# Shaping a minibinder against a Flavobacterium DHFR domain

A proline sits in a loop of the target, between a phenylalanine and a glycine, offering its small nonpolar ring to a binding partner. The target is a DHFR domain-containing protein from an unclassified Flavobacterium, and the sequence may be one domain of it. The partner is an 83-residue minibinder.

Target sequence: MKVVLIANLSANGKVLLADNPSTQEAPQEALGYFVEQANLNGNLILGRKTYEVMQQFPGGLKAFFPNVEIVLMSHSKISVEGFTVVNNPEEAINYLSEKGFKEIIVGGGVQVYNEFLDRELVTDVYFNFVPMIIGNGGIIGNSDELNTKFKIADNKLLTKNIAQIHLVKI

Starting binder: MKVLEIFKFARELGEIFKNEDVVELVDEVVKDRGVSDDWTAEELEEAIEDLRERVRERQGEEGIRINKLLFTMLKNMLEQFKQ

Computed backbone of the complex, before any changes:
């Protein structure tokens, strides 16, 4: 089972999340990579906040992910029409594994990323670095005990201005 | 989603990302091809490819990479339209 974390970051490692489409900091090419990978794999795990932001884009979440099995992570006992809601990473993985998926896409936000990492569940990481330094934004890896090692499997430019690094768990 | 809504979406995406060239090129395709909700999937596909070629002419292959989200979502919409 591959558990693939995809995150768009500032150069100084801040997670790029917007409150709405007009305040979007992640550039089109980084968002496009994320959307493409979720569509190719047919699944996606999202936190509630990231879901809410994507619903504000033209065409809503369906425009991004027309044929994707989406799992929402929420610690609150909530129901979202048309979506499976789970409250921990293991439930998300088990649900998608029972559906026959061999590769799972973790789409954020910050809390979701950190919950997967804290449980040592992530096998692959793609960081897309945007050339900006910002003070705001969440940090991936904020637990004192977290010390997961990776090797660099690949690196490339998505554009002249977006650098990607692919990490694989040792 | 209807054809006119697809091109409205493309224009709105250009506005969100402050891509003036994309906004202009979408408007040009809409005008030049006479975009209509009565179109076939083939006519829609040709218009999307026309937009892609105009982006390539204006901004080169880097423009195609920069507009990755737009073209990914247009591809998704075309596939849904064919269904």

Every structure and binding effect described here is computed, not measured.

The binder's first helix lies against that proline, target Pro58, while its fourth helix runs past target Gln28, Leu31, Val35 and Phe64. Each candidate mutates the baseline, the best binder so far.

## p.Ile16Val and p.Glu62Ile

Binder Ile16 packs against target Pro21, Phe57 and Pro58. Binder Glu62 touches target Thr159 and Lys160, hydrogen-bonding to the lysine's backbone. What follows from shortening the first and making the second nonpolar?

Prediction: Binding is greatly reduced. No reliable bound arrangement emerges, so there are no new contacts to interpret, and neither mutation can be blamed individually.

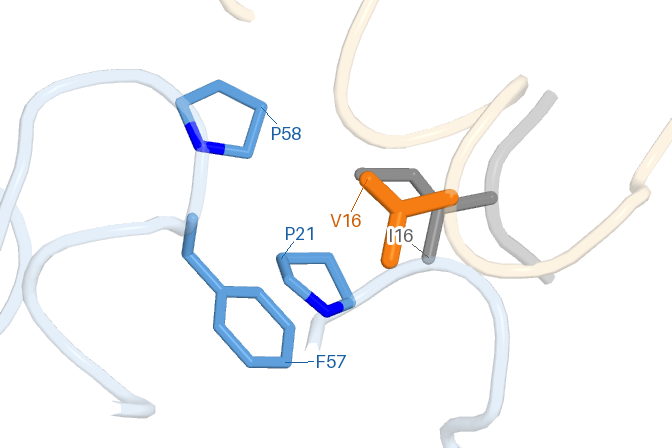
The p.Ile16Val site with target Pro21, Phe57 and Pro58, showing the old side chain in gray, the new one in orange and target residues in blue. These views use one predicted model apiece and draw its polar contacts as dashes; only those that persist from model to model count as bonds in the text.

## p.Ile16Ala and p.Leu69Ala

Binder Leu69, in the fourth helix, nestles among target Gln28, Leu31, Gly32, Val35 and Phe64. How does the design fare with alanine both here and at Ile16?

Prediction: Binding is reduced. Ala16 only grazes target Pro58, and Ala69 only brushes Gly32 and Phe64. Lost nonpolar packing is the likely cause, though each mutation's share is unknown.

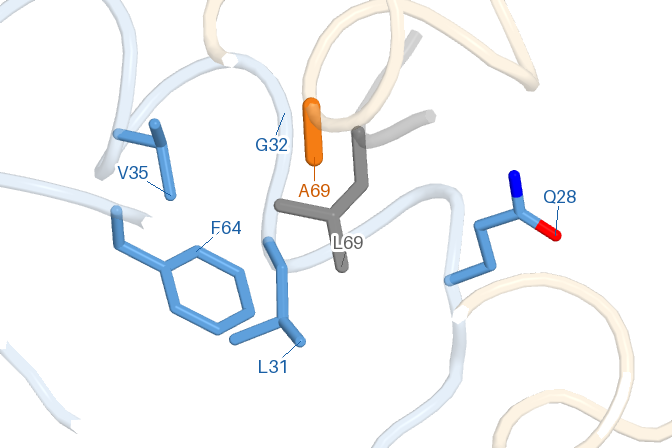
The p.Leu69Ala site with target Gln28, Leu31, Gly32, Val35 and Phe64.

## p.Ile16Val and p.Lys18Asn

Binder Lys18, in a loop, lightly touches target Ser22. What happens when it becomes asparagine and Ile16 becomes valine?

Prediction: This pair reduces binding. Val16 keeps isoleucine's three partners, while Asn18 makes no lasting contact. Binder Phe17 loses target Pro27, and binder Leu70 loses its backbone hydrogen bond to target Gln28. The fit may loosen, but either mutation could be responsible.

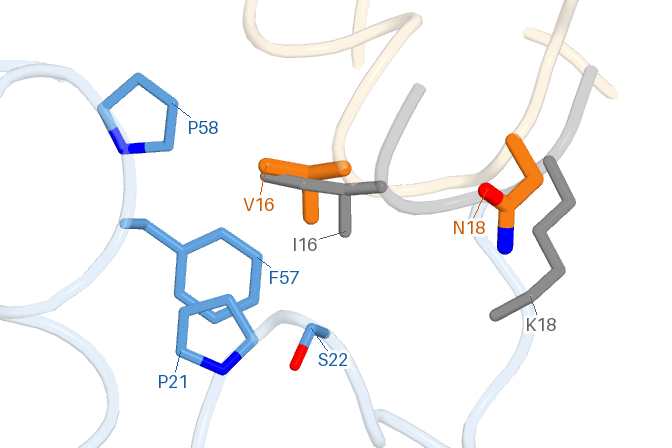
The p.Ile16Val and p.Lys18Asn sites with target Pro21, Ser22, Phe57 and Pro58.

## p.Lys18Arg

Does it matter if arginine replaces binder Lys18 at its glancing contact with target Ser22?

Prediction: Binding is essentially unchanged, and the baseline stays. Arg18 skims the same serine, although binder Phe17 loses target Pro27. One long, positive side chain seems to serve as well as another at this edge.

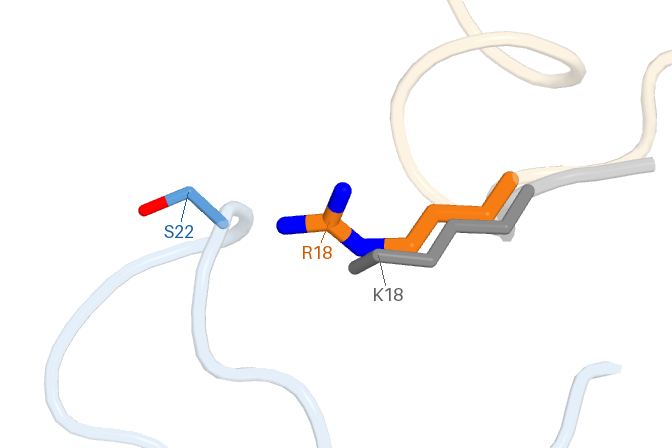
The p.Lys18Arg site with target Ser22.

## p.Leu69Phe and p.Asn76Ala

Binder Leu69 fills the patch around target Leu31 and Val35. Binder Asn76 hydrogen-bonds to the backbone of target Phe64 and touches Pro66. What do phenylalanine and alanine do in their places?

Prediction: Binding is sharply reduced, and the model finds no dependable placement for the binder. The ring may crowd position 69, or alanine may offer too little at 76; this candidate cannot separate the two.

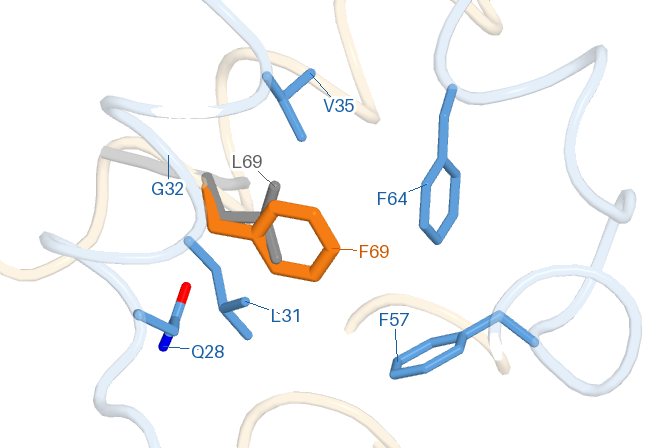
The p.Leu69Phe site with target Gln28, Leu31, Gly32, Val35, Phe57 and Phe64.

## p.Phe9Leu

Binder Phe9, in the first helix, rests on target Pro58. How does a smaller, nonaromatic leucine compare?

Prediction: Binding is improved, and this candidate becomes the baseline. Leu9 keeps the proline contact, and binder Leu13 joins it. Binder Ile66 gains packing on target Gln28, and binder Asn76 bonds to the backbone of target Ala63, while the Leu70 bond and a contact from binder Gln80 disappear. Less bulk may let the helix settle closer to the loop.

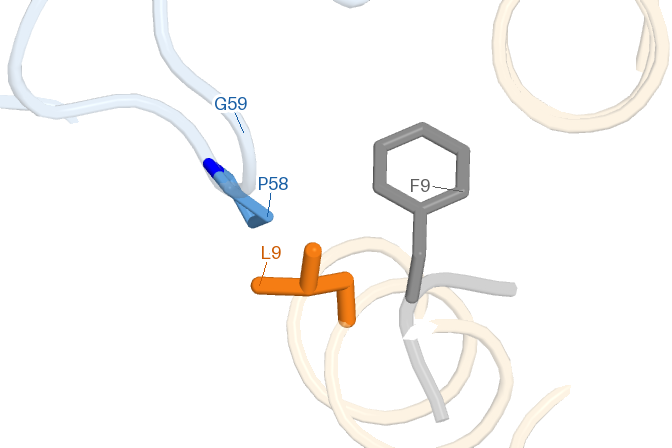
The p.Phe9Leu site with target Pro58 and Gly59.

## p.Arg65His

Binder Arg65, early in the fourth helix, just reaches target Glu29. What is the effect of a shorter, mostly neutral histidine?

Prediction: Binding stays about the same, so the arginine remains. His65 makes the same faint contact, suggesting that a positive charge contributes little here.

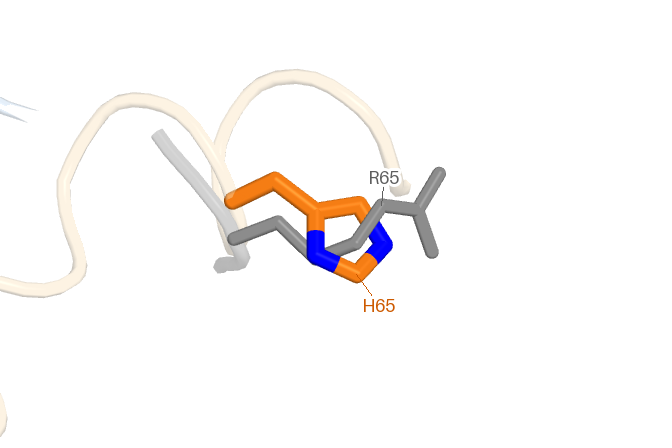
The p.Arg65His site, with no target residue close enough to be drawn.

## p.Leu13Met and p.Leu69Gln

Binder Leu13 touches target Pro58, and binder Leu69 now contacts target Leu31, Gly32, Val35 and Phe64. What comes of a flexible methionine at 13 and a polar glutamine at 69?

Prediction: A large reduction in binding follows. Met13 reaches target Phe64 as well as Pro58. Gln69 loses Phe64 but packs on Gln28 and bonds to it through its backbone. Burying an amide among nonpolar groups is probably costly, although methionine's role is not isolated.

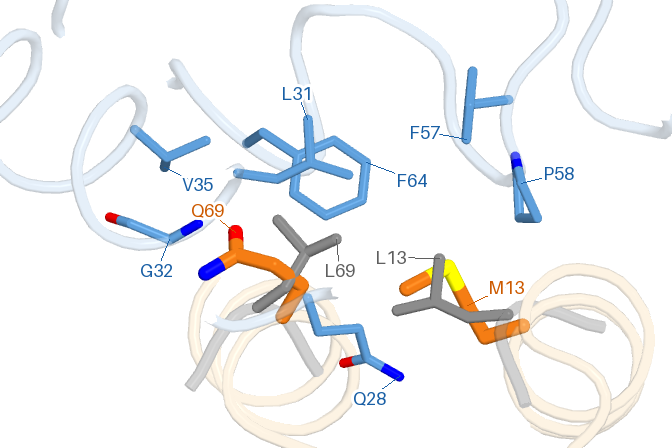
The p.Leu69Gln and p.Leu13Met sites with target Gln28, Leu31, Gly32, Val35, Phe57, Pro58 and Phe64.

## p.Glu12Asp

Binder Glu12, in the first helix, lies against target Pro58. What if it keeps its charge but loses one carbon?

Prediction: Binding is reduced. Asp12 still touches the proline, and more contacts appear elsewhere than vanish, so contacts do not explain the result. Aspartate's weaker preference for helices may contribute.

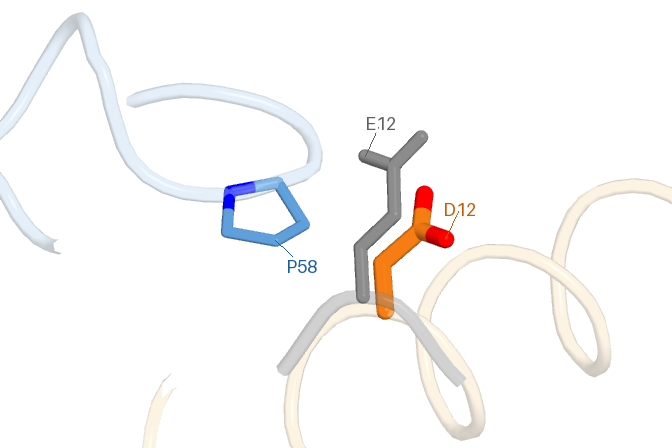
The p.Glu12Asp site with target Pro58.

## p.Phe17Leu

Binder Phe17, at the end of the first helix, spans target Gln24, Pro27, Gln28, Leu31 and Phe57. How does leucine fare here?

Prediction: The mutation reduces binding. Of those partners, Leu17 retains only Gln28. The broad ring apparently bridges a space that leucine cannot, and new backbone bonds from binder Leu69 and Leu70 to target Gln28 do not compensate.

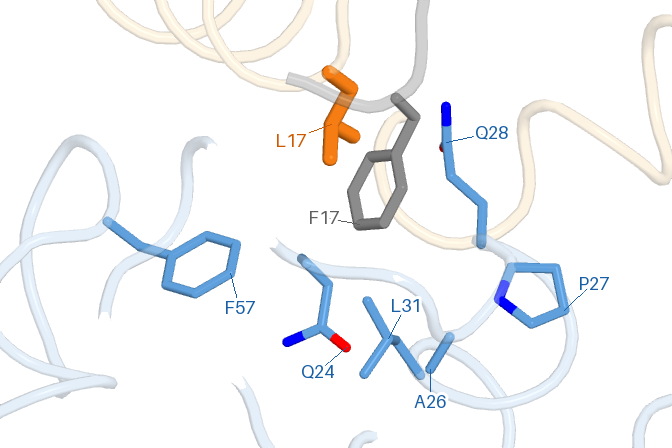
The p.Phe17Leu site with target Gln24, Ala26, Pro27, Gln28, Leu31 and Phe57.

## p.Val26Ile and p.Trp39Ile

Neither binder Val26, in the second helix, nor binder Trp39, in a loop, consistently touches the target. What happens when both become isoleucine?

Prediction: Binding is improved, and both mutations enter the baseline. Neither isoleucine makes a lasting target contact, but binder Leu13 gains target Phe57. The benefit may come indirectly through the binder's own packing, and it cannot be assigned to either mutation alone.

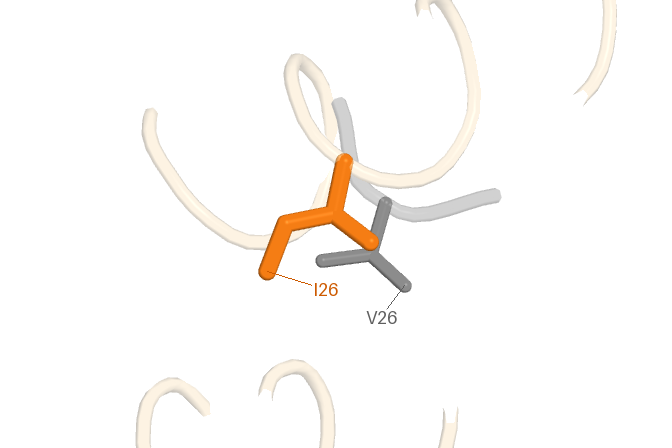
The p.Val26Ile site, with no target residue close enough to be drawn.

## p.Asn19Ser

Binder Asn19, in a loop, brushes target Gln28. What does a smaller polar serine do?

Prediction: There is no appreciable change in binding, and the baseline is kept. Ser19 grazes the same glutamine. Binder Asn67, Leu69 and Leu70 gain hydrogen bonds to it, while binder Glu62 loses target Thr159 and its bond to Lys160. These shifts may roughly cancel.

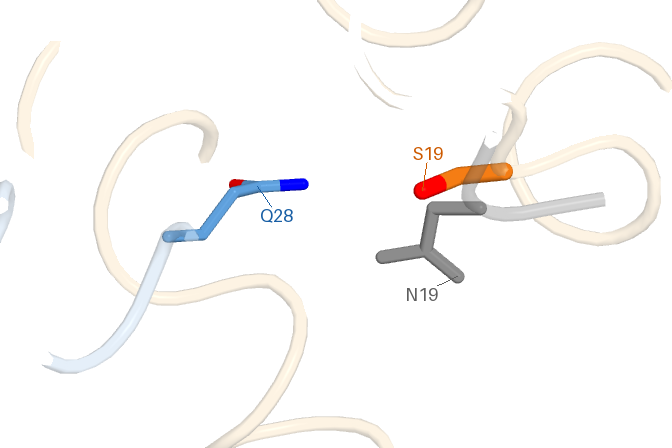
The p.Asn19Ser site with target Gln28.

## p.Arg65Pro

Binder Arg65 now lightly touches target Glu29, Leu158 and Thr159. What is the result of placing proline here?

Prediction: Binding is greatly reduced. Pro65 skims target Gln28 and Glu29, binder Glu62 loses its Thr159 contact and Lys160 bond, and binder Leu13 loses target Phe57. Since histidine is tolerated, the likelier problem is that proline, rigid and lacking a backbone amide hydrogen, distorts the helix.

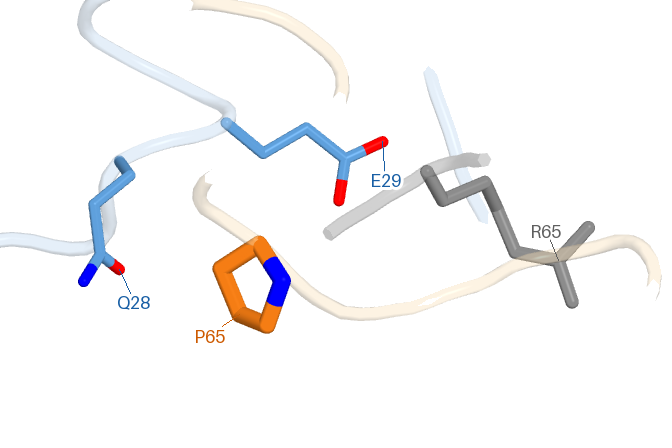
The p.Arg65Pro site with target Gln28 and Glu29, with the old binder laid onto the new pose.

## p.Asn76Leu

Binder Asn76 hydrogen-bonds to the backbones of target Ala63 and Phe64 and touches Pro66. How does a similarly sized, nonpolar leucine compare?

Prediction: Binding is improved, giving a new baseline. Leu76 gives up those bonds and packs against target Asn39, Phe64 and Pro66. The backbones of binder Ile66 and Lys68 gain bonds to target Gln28, while binder Glu62 loses its Thr159 contact and Lys160 bond. Covering this largely nonpolar surface seems worth more than asparagine's hydrogen bonds.

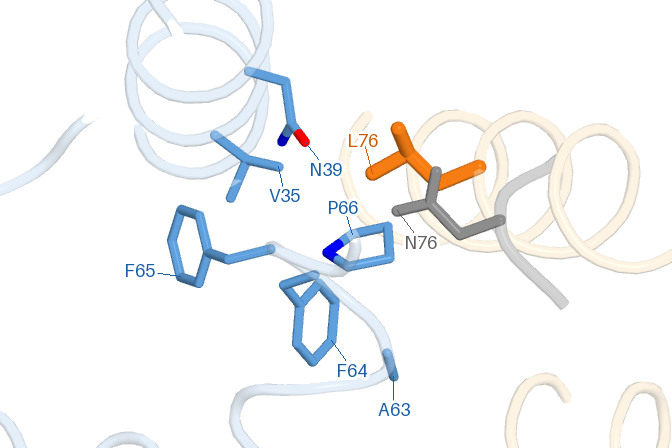
The p.Asn76Leu site with target Val35, Asn39, Ala63, Phe64, Phe65 and Pro66.

## p.Ile66Ser

Binder Ile66 hydrogen-bonds through its backbone to target Gln28. What happens with a small, polar serine?

Prediction: Binding is effectively unchanged, and isoleucine stays. Ser66 makes the same backbone bond, which probably explains why the side chain matters little.

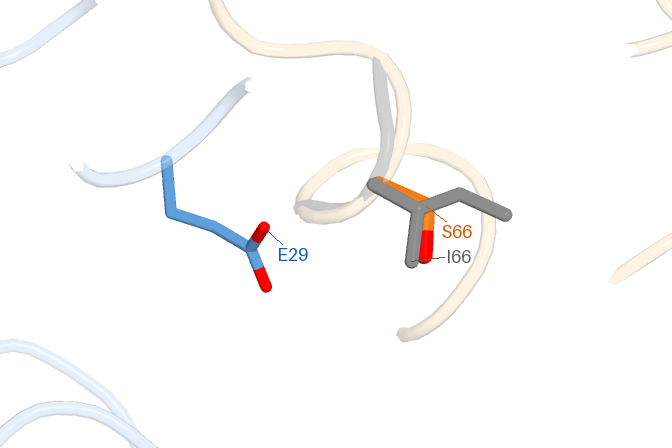
The p.Ile66Ser site with target Glu29.

## The resulting design

The best design carries p.Phe9Leu, p.Val26Ile, p.Trp39Ile and p.Asn76Leu. Its predicted binding is greatly improved over the start, and its interface is modelled with confidence.

Final binder: MKVLEIFKLARELGEIFKNEDVVELIDEVVKDRGVSDDITAEELEEAIEDLRERVRERQGEEGIRINKLLFTMLKLMLEQFKQ

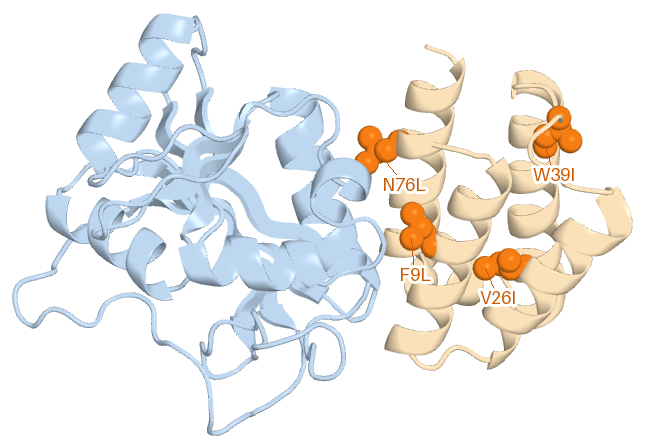
The whole final complex, with the target in pale blue, the binder in pale orange and side chains that differ from the start as orange spheres.

## What this target wants

The predictions favor well-fitted nonpolar side chains on two helices. On the first, binder Leu9, Glu12, Leu13 and Ile16 surround target Pro58. Leucine is preferred to phenylalanine at 9, and glutamate to aspartate at 12. Position 17 favors an aromatic ring reaching target Leu31 and Phe57.

On the fourth helix, binder Leu69, Met73 and Leu76 cover target Phe64, with leucine preferred to asparagine at 76. The backbones of binder residues 66, 68, 69 and 70 hydrogen-bond to target Gln28, and binder Lys68 forms a salt bridge with target Glu36. Away from the interface, the isoleucines at binder positions 26 and 39 are favored as a pair.

The binder tolerates arginine at 18, serine at 19 or 66, and histidine at 65. The predictions argue against proline at 65 and against shrinking Phe17. They also suggest keeping Ile16 and Leu69: every candidate replacing either has reduced predicted binding, although each carries a second mutation.